Biochemist: A phenylalanine sits amid the helical surface we are looking at, on a bacterial metalloregulator of the ArsR/SmtB transcription factor family.

The target is: MGNRDEIRQLPEGALGLVAEMFKALSEPMRLRLVQALMEGEKTVSELVEETGGLQANVSKHLGVLLDAGVVGRRKQGLHSYYRITDETVYELCDLVCGSVRERLSADLKGFSTTGTPRA

The starting 65-residue minibinder is: MSKEEIRELLRVILQAMKEEYRKAGNPAKEAEAAAMERRLNDPNISKQEIKDLFLEAWILEMESS

The two are predicted to dock like this:
């Protein structure tokens, strides 16, 4: 649903920040973490449970996402809660995640309708 | 997102990837990113082709670790 007005509002320096965010998203575990966070704010424990990763590894990748500005962190008591930083970042994450799903679905349909080379 | 919004986003990303690979001394990946940029600049490129390029760029960058 995006349009030119949303992109046009980004200052030139913010486009460089987008490139840094893209780099942070170009790792399978980090993409899985971001996909889980698109549902809403979550703790490290919730992310470990949803992704199946080791807590230390999940924490390491969250640090990379935090440093790149993809996610924000707030502490409440003994828990750290992570969230997608803002709407612009959410749109980038959605584009990356959606492109993977869309391509996989198209490949499966093509396989089913055309058959296999050995069929 | 509109075709032009995705195009501009990917243009910035590919430029950054080319510079990253050049500085890292990886001419093969730099050439791949440059080829993607040439495809992106095709005035007849479709929105779906831009999305396909986005995924290809993601895969290339993912391999950089």
């Amino acid at each position: 649903m995006g349009n030119r007005d949303e992109i046009r509002q980004l200052p030139e320096g913010a486009l460089g920040l987008v490139a840094e965010m893209f780099k942070a998203l170009s790792e399978p575990m980090r993409l899985r973490l971001v996909q889980a966070l698109m549902e809403g704010e979550k703790t490290v424990s919730e992310l470990v449970e949803e992704t199946g990763g080791l807590q230390a590894n999940v924490s390491k990748h969250l640090g990379v996402l935090l440093d790149a500005g993809v996610v924000g962190r707030r502490k409440q008591g003994l828990h750290s809660y992570y969230r997608i930083t803002d709407e612009t970042v959410y749109e980038l994450c959605d584009l990356v995640c959606g492109s993977v799903r869309e391509r996989l679905s198209a490949d499966l349909k093509g396989f089913s309708t055309t058959g296999t080379p050995r069929a | 997102m509109s075709k032009e919004e995705i195009r501009e986003l990917l243009r910035v990303i590919l430029q950054a990837m080319k510079e990253e690979y050049r500085k890292a001394g990886n001419p093969a990946k730099e050439a791949e990113a440059a080829a993607m940029e040439r495809r992106l600049n095709d005035p007849n490129i479709s929105k779906q082709e831009i999305k396909d390029l986005f995924l290809e760029a993601w895969i290339l960058e993912m391999e950089s670790s």

How do they meet?

Structural biologist: Binder helices 1 and 3 lie around that phenylalanine, target F22, with salt bridges to target K23, E102 and R103. All structures and binding outcomes here are computed, and none rests on an experiment.

Biochemist: What happens when the binder takes E5H/A16F/W58Q/M62L?

Structural biologist: E5 starts against target I7, A16 grazes A19, and M62 meets S26 and P28. Binder W58 contacts target F22, L25, S26, L31 and V96 and hydrogen-bonds to the L25 backbone. Predicted affinity decreases sharply, and no reliable pose emerges. Losing the large indole ring is a plausible cause, but the changes come together.

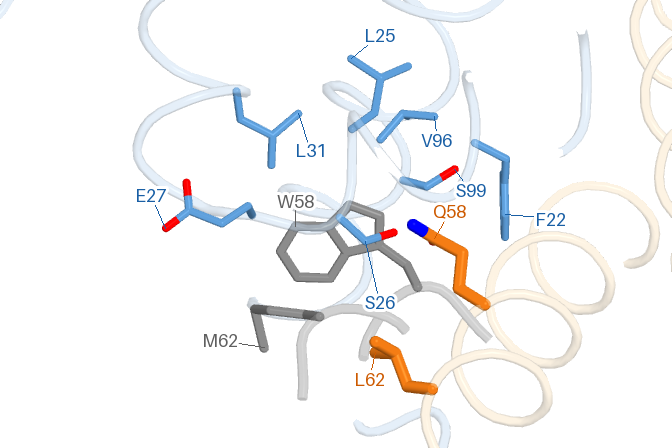
W58Q/M62L near target F22, L25 and S26, with old side chains gray, new ones orange and target residues blue. Each close-up shows one of several predicted models, with close polar atoms joined by dashes; some don't hold up in repeat predictions, and the text doesn't count them.

Biochemist: What about E5I alone?

Structural biologist: It replaces the helix 1 glutamate beside target I7, and the design is predicted to bind more tightly. I5 rests on target E6, while binder D52 loses its salt bridge to R103. Removing a negative charge near an acidic target residue may help. This becomes the current lead.

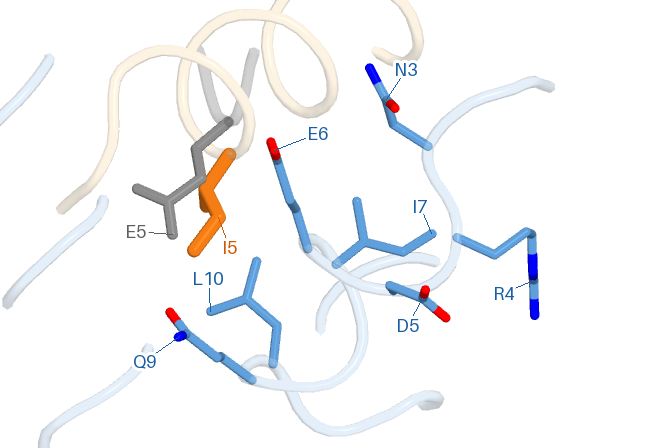
E5I beside target E6, I7 and L10.

Biochemist: Keeping I5, what does E4Y do?

Structural biologist: E4, on helix 1, has no lasting contact with the target. Predicted binding is much weaker, with no dependable placement of the binder. The contacts don't explain this, though glutamate near the start of a helix often stabilizes it.

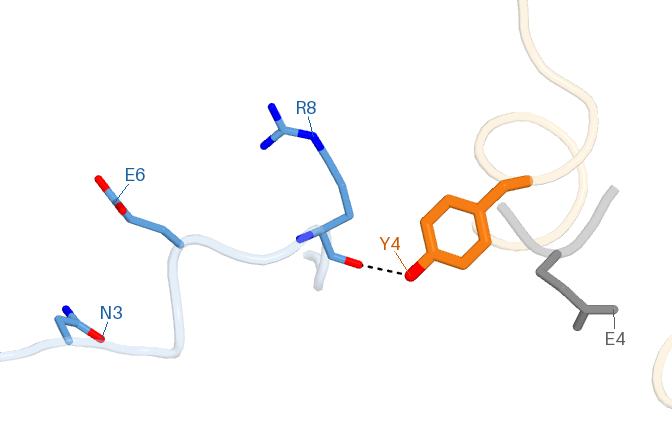
E4Y with target N3, E6 and R8.

Biochemist: And I5E/L9M/W58F/E61F?

Structural biologist: In the current lead, I5 touches target E6, L9 touches V18, and E61 meets K23 and S26. W58 spans target L25 through P28, plus L31 and V100. The design comes out far behind in the prediction, without a settled pose. Undoing E5I and removing tryptophan's hydrogen bond could both contribute.

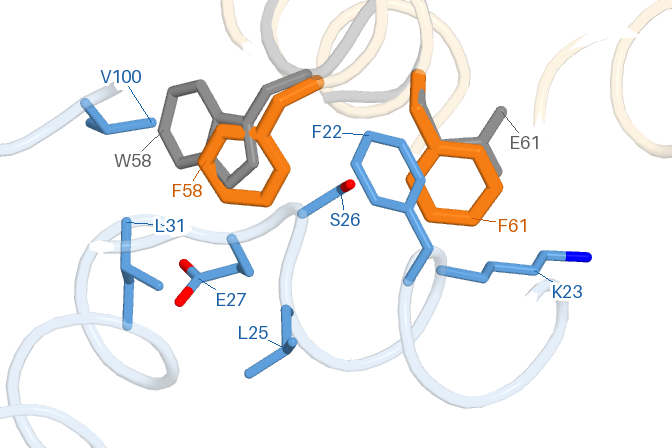
W58F/E61F laid onto the lead's pose, near target F22, K23 and L25.

Biochemist: How does E4Y/I13V/A57R/M62K fare?

Structural biologist: E4 lies off the interface, I13 and A57 flank target F22, I13 also reaches V18, and M62 covers target P28. Predicted affinity drops steeply, and the binder's position is uncertain. Arginine may crowd F22, but E4Y already incurs a large loss alone.

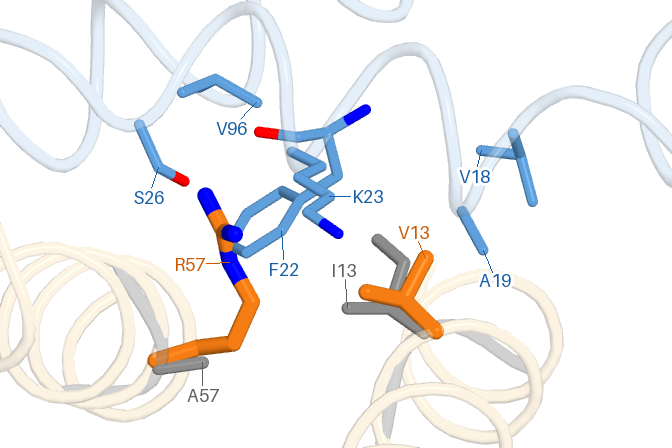
I13V/A57R overlaid on the lead's pose, around target V18 and F22.

Biochemist: What of E4N/I13L/Q15E/F54I?

Structural biologist: Neither E4 nor Q15 holds a regular contact. I13 sits on target V18 and F22, and F54 on F22 and L95. This design is predicted to bind far more weakly and has no clear docking arrangement. Reshaping two side chains against F22 may spoil the fit even though both stay hydrophobic.

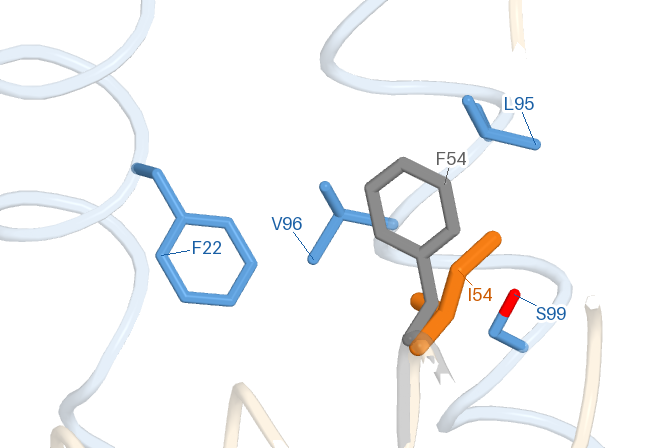
F54I placed in the lead's pose, by target F22 and L95.

Biochemist: Suppose the changes are M17L/F54M/W58F.

Structural biologist: M17 only brushes target F22, F54 lies against F22 and L95, and W58 bonds to the target's L25 backbone. Predicted binding is much weaker. L17 now contacts F22, M54 keeps the old partners, F58 meets target F22, L25, S26 and V96, and binder M62 gains S26. I suspect the missing hydrogen bond, though this design doesn't isolate it.

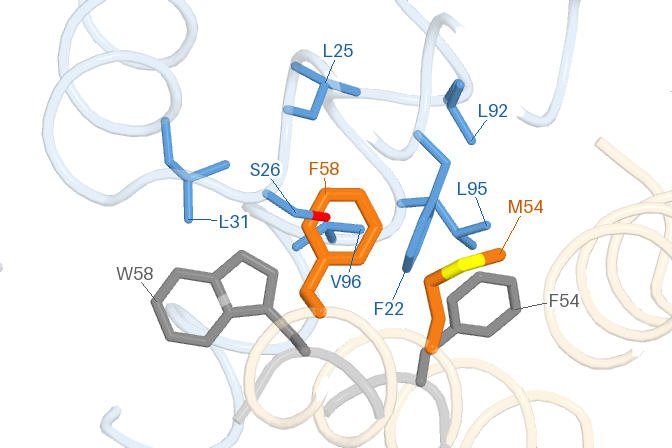
W58F/F54M among target F22, L25, L95 and V96.

Biochemist: What does E20W do?

Structural biologist: Binder E20, on helix 1, forms a salt bridge with target K23. Predicted affinity is essentially unchanged. W20 lies on target A19 and K23, while W58 trades its contact with target E27 for F22. The new packing may offset the lost charge pair. The current lead keeps E20.

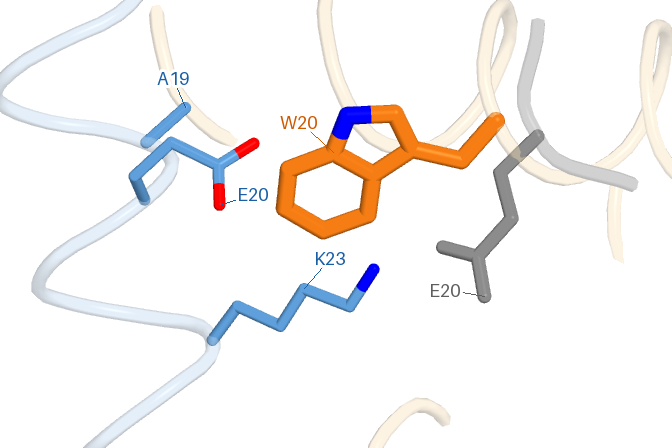
Binder change E20W beside target A19 and K23.

Biochemist: And S2N/A16W/E20Y?

Structural biologist: S2 is in a loop with no stable target partner, A16 skims target A19, and E20 pairs with K23. The design falls far behind in the prediction and cannot be placed reliably. Since position 20 accepts one aromatic residue, bulk at 16 is a reasonable suspect, although unproven.

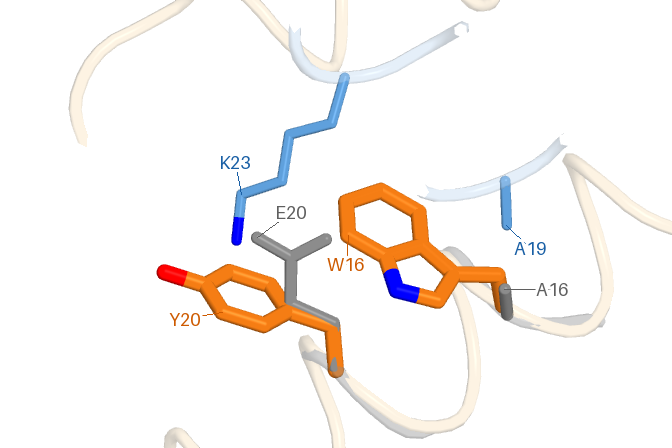
A16W/E20Y superimposed on the lead's pose, near target A19 and K23.

Biochemist: What about F54K by itself?

Structural biologist: F54 projects from helix 3 onto target F22 and L95. Predicted affinity decreases greatly, leaving no convincing pose. Lysine would bring a charge between nonpolar side chains, where shedding its water is probably costly.

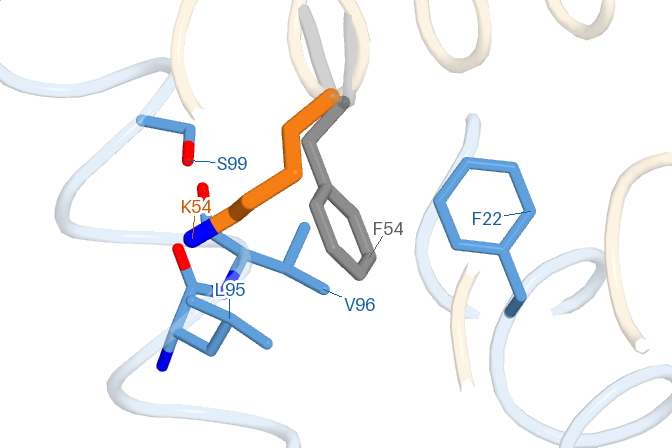
F54K laid onto the lead's pose, facing target F22, L95 and V96.

Biochemist: And E61M, farther along that helix?

Structural biologist: E61 lies against target K23 and S26. The design is predicted to bind much more weakly, with its orientation unresolved. Those polar neighbors, one positively charged, likely suit a carboxylate better than methionine.

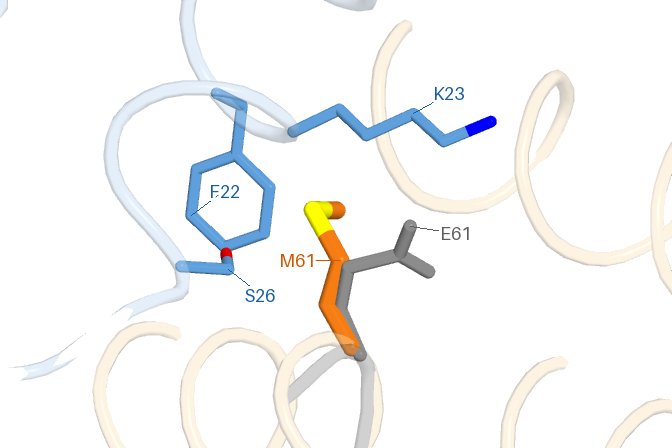
E61M set in the lead's pose, alongside target F22, K23 and S26.

Biochemist: How does I5E/E32I/F54M/E61M compare?

Structural biologist: I5 contacts target E6, F54 contacts F22 and L95, and E61 contacts K23 and S26. E32, on helix 2, has no consistent target partner. Predicted binding is far weaker, and no trustworthy complex forms. E61M and the reversal of E5I could account for that, so we learn little about the other changes.

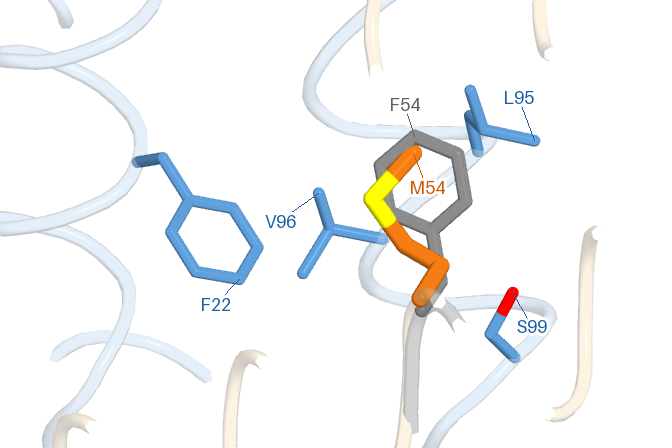
F54M overlaid on the lead's pose, near target F22 and L95.

Biochemist: What happens with E4Y/K51H/A57F?

Structural biologist: E4 has no target partner, K51 makes a backbone hydrogen bond with target S99, and A57 sits against F22. Predicted affinity falls sharply, with no well-defined pose. Phenylalanine may not fit alanine's space, but E4Y again clouds the interpretation.

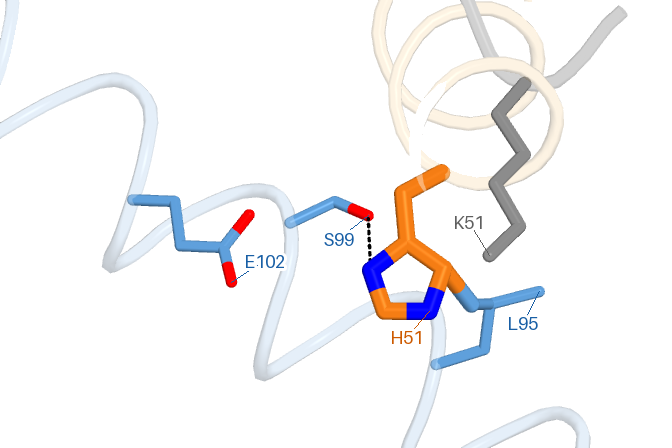
K51H near target L95, S99 and E102.

Biochemist: What does W58F do alone?

Structural biologist: W58 contacts target L25 through P28, L31 and V100, and has that bond to the L25 backbone. The design comes out far behind in the prediction. F58 still reaches target F22, L25, S26, L31, V96 and V100, and binder M62 picks up S26. Aromatic packing alone thus seems insufficient: phenylalanine is smaller and lacks the indole NH that can donate a hydrogen bond.

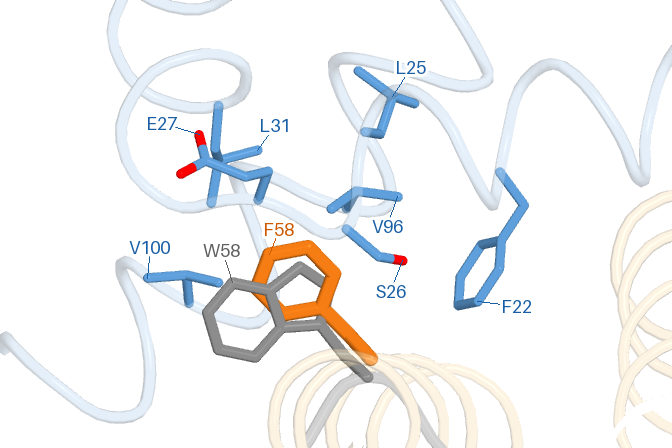
W58F surrounded by target F22, L25, L31 and V100.

Biochemist: And A28V/M36I/L55S?

Structural biologist: A28 and M36 are on helix 2, off the interface, while L55 on helix 3 touches target V100. Predicted affinity increases. V28 and I36 still make no persistent target contact, and S55 meets V100 and R103. A small polar residue may suit the arginine's surroundings, or the helix 2 changes may firm up the fold. All three pass into the current lead.

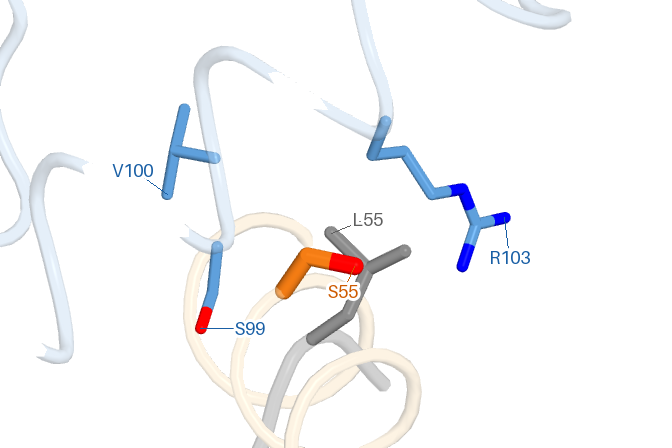
L55S beside target S99, V100 and R103.

Biochemist: From there, what about E8Q/D52A/F54M/E63Q?

Structural biologist: E8 grazes target L10, D52 grazes R103, and F54 rests on F22, L95 and V96. E63, in a loop, has no regular partner. Predicted binding is stronger, making this the current lead. M54 contacts target F22, L95 and S99, Q8 brushes I7, and A52 and Q63 hold no target contacts. Binder I59 now reaches R103, and K51 exchanges its S99 hydrogen bond for a salt bridge with target E102. Flexible methionine and less negative charge may let helix 3 settle differently, but no single change can take the credit.

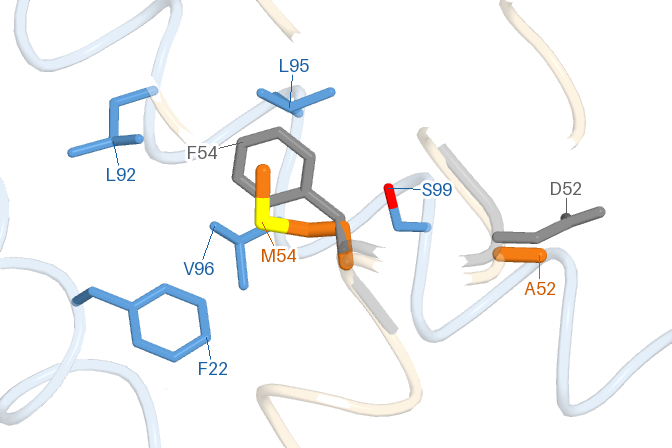
F54M/D52A with target F22, L95 and S99.

Biochemist: How does I5E/I13A/K51A fare?

Structural biologist: I5 now lies on target I7, I13 covers V18 and F22, and K51 touches L95 while pairing with E102. Predicted affinity decreases steeply, and the binder finds no definite position. Lost hydrophobic packing and the lost salt bridge probably contribute together.

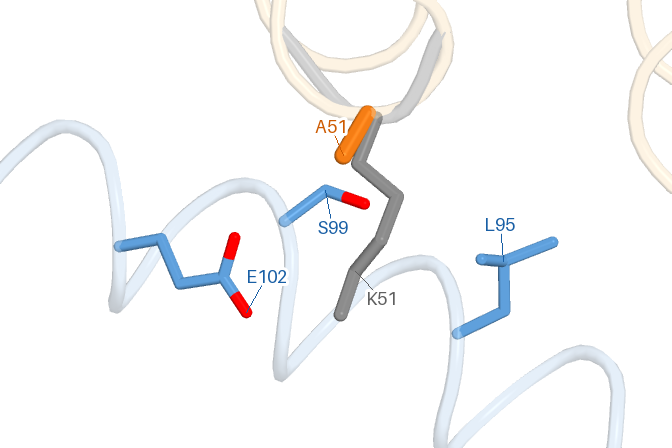
K51A laid onto the lead's pose, near target L95, S99 and E102.

Biochemist: Which design is best overall?

Structural biologist: The one carrying E5I/E8Q/A28V/M36I/D52A/F54M/L55S/E63Q. It has a confidently modelled interface and is predicted to bind far more tightly than the start.

Its sequence is: MSKEIIRQLLRVILQAMKEEYRKAGNPVKEAEAAAIERRLNDPNISKQEIKALMSEAWILEMQSS

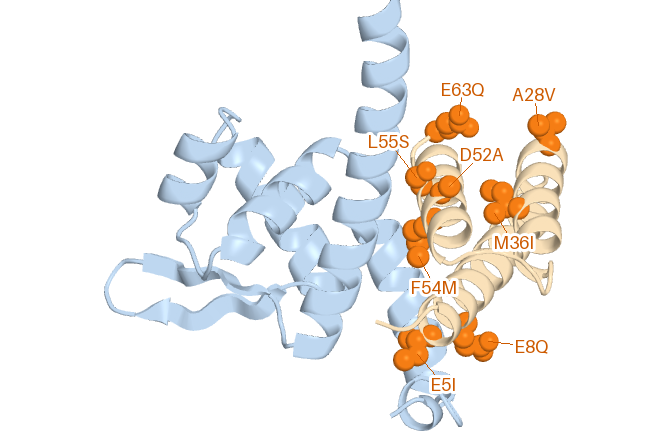
The final complex, with the target pale blue, the binder pale orange and side chains that differ from the start as orange spheres.

Biochemist: So what does this target want from a binder?

Structural biologist: The predictions favor tryptophan at binder position 58, packing beside target F22 and L31 and bonding to the L25 backbone. They favor nonpolar cover around F22, supplied by I13, a small A57, and phenylalanine or methionine at 54. Binder I6, L9 and V12 extend that surface over target L95, V18 and L15, and isoleucine is preferred to glutamate at 5.

At the edges, the favored design keeps E61 by target K23 and S26, K51 paired with E102, and S55 near R103, although only E61 is examined alone. Position 20 accepts glutamate or tryptophan.

The single changes argue against phenylalanine at 58, lysine at 54, methionine at 61 and tyrosine at 4, even though position 4 lies outside the interface. Bulky residues at 16 or 57 and trimming I13 also look risky in the predictions, but that evidence comes only from combined changes.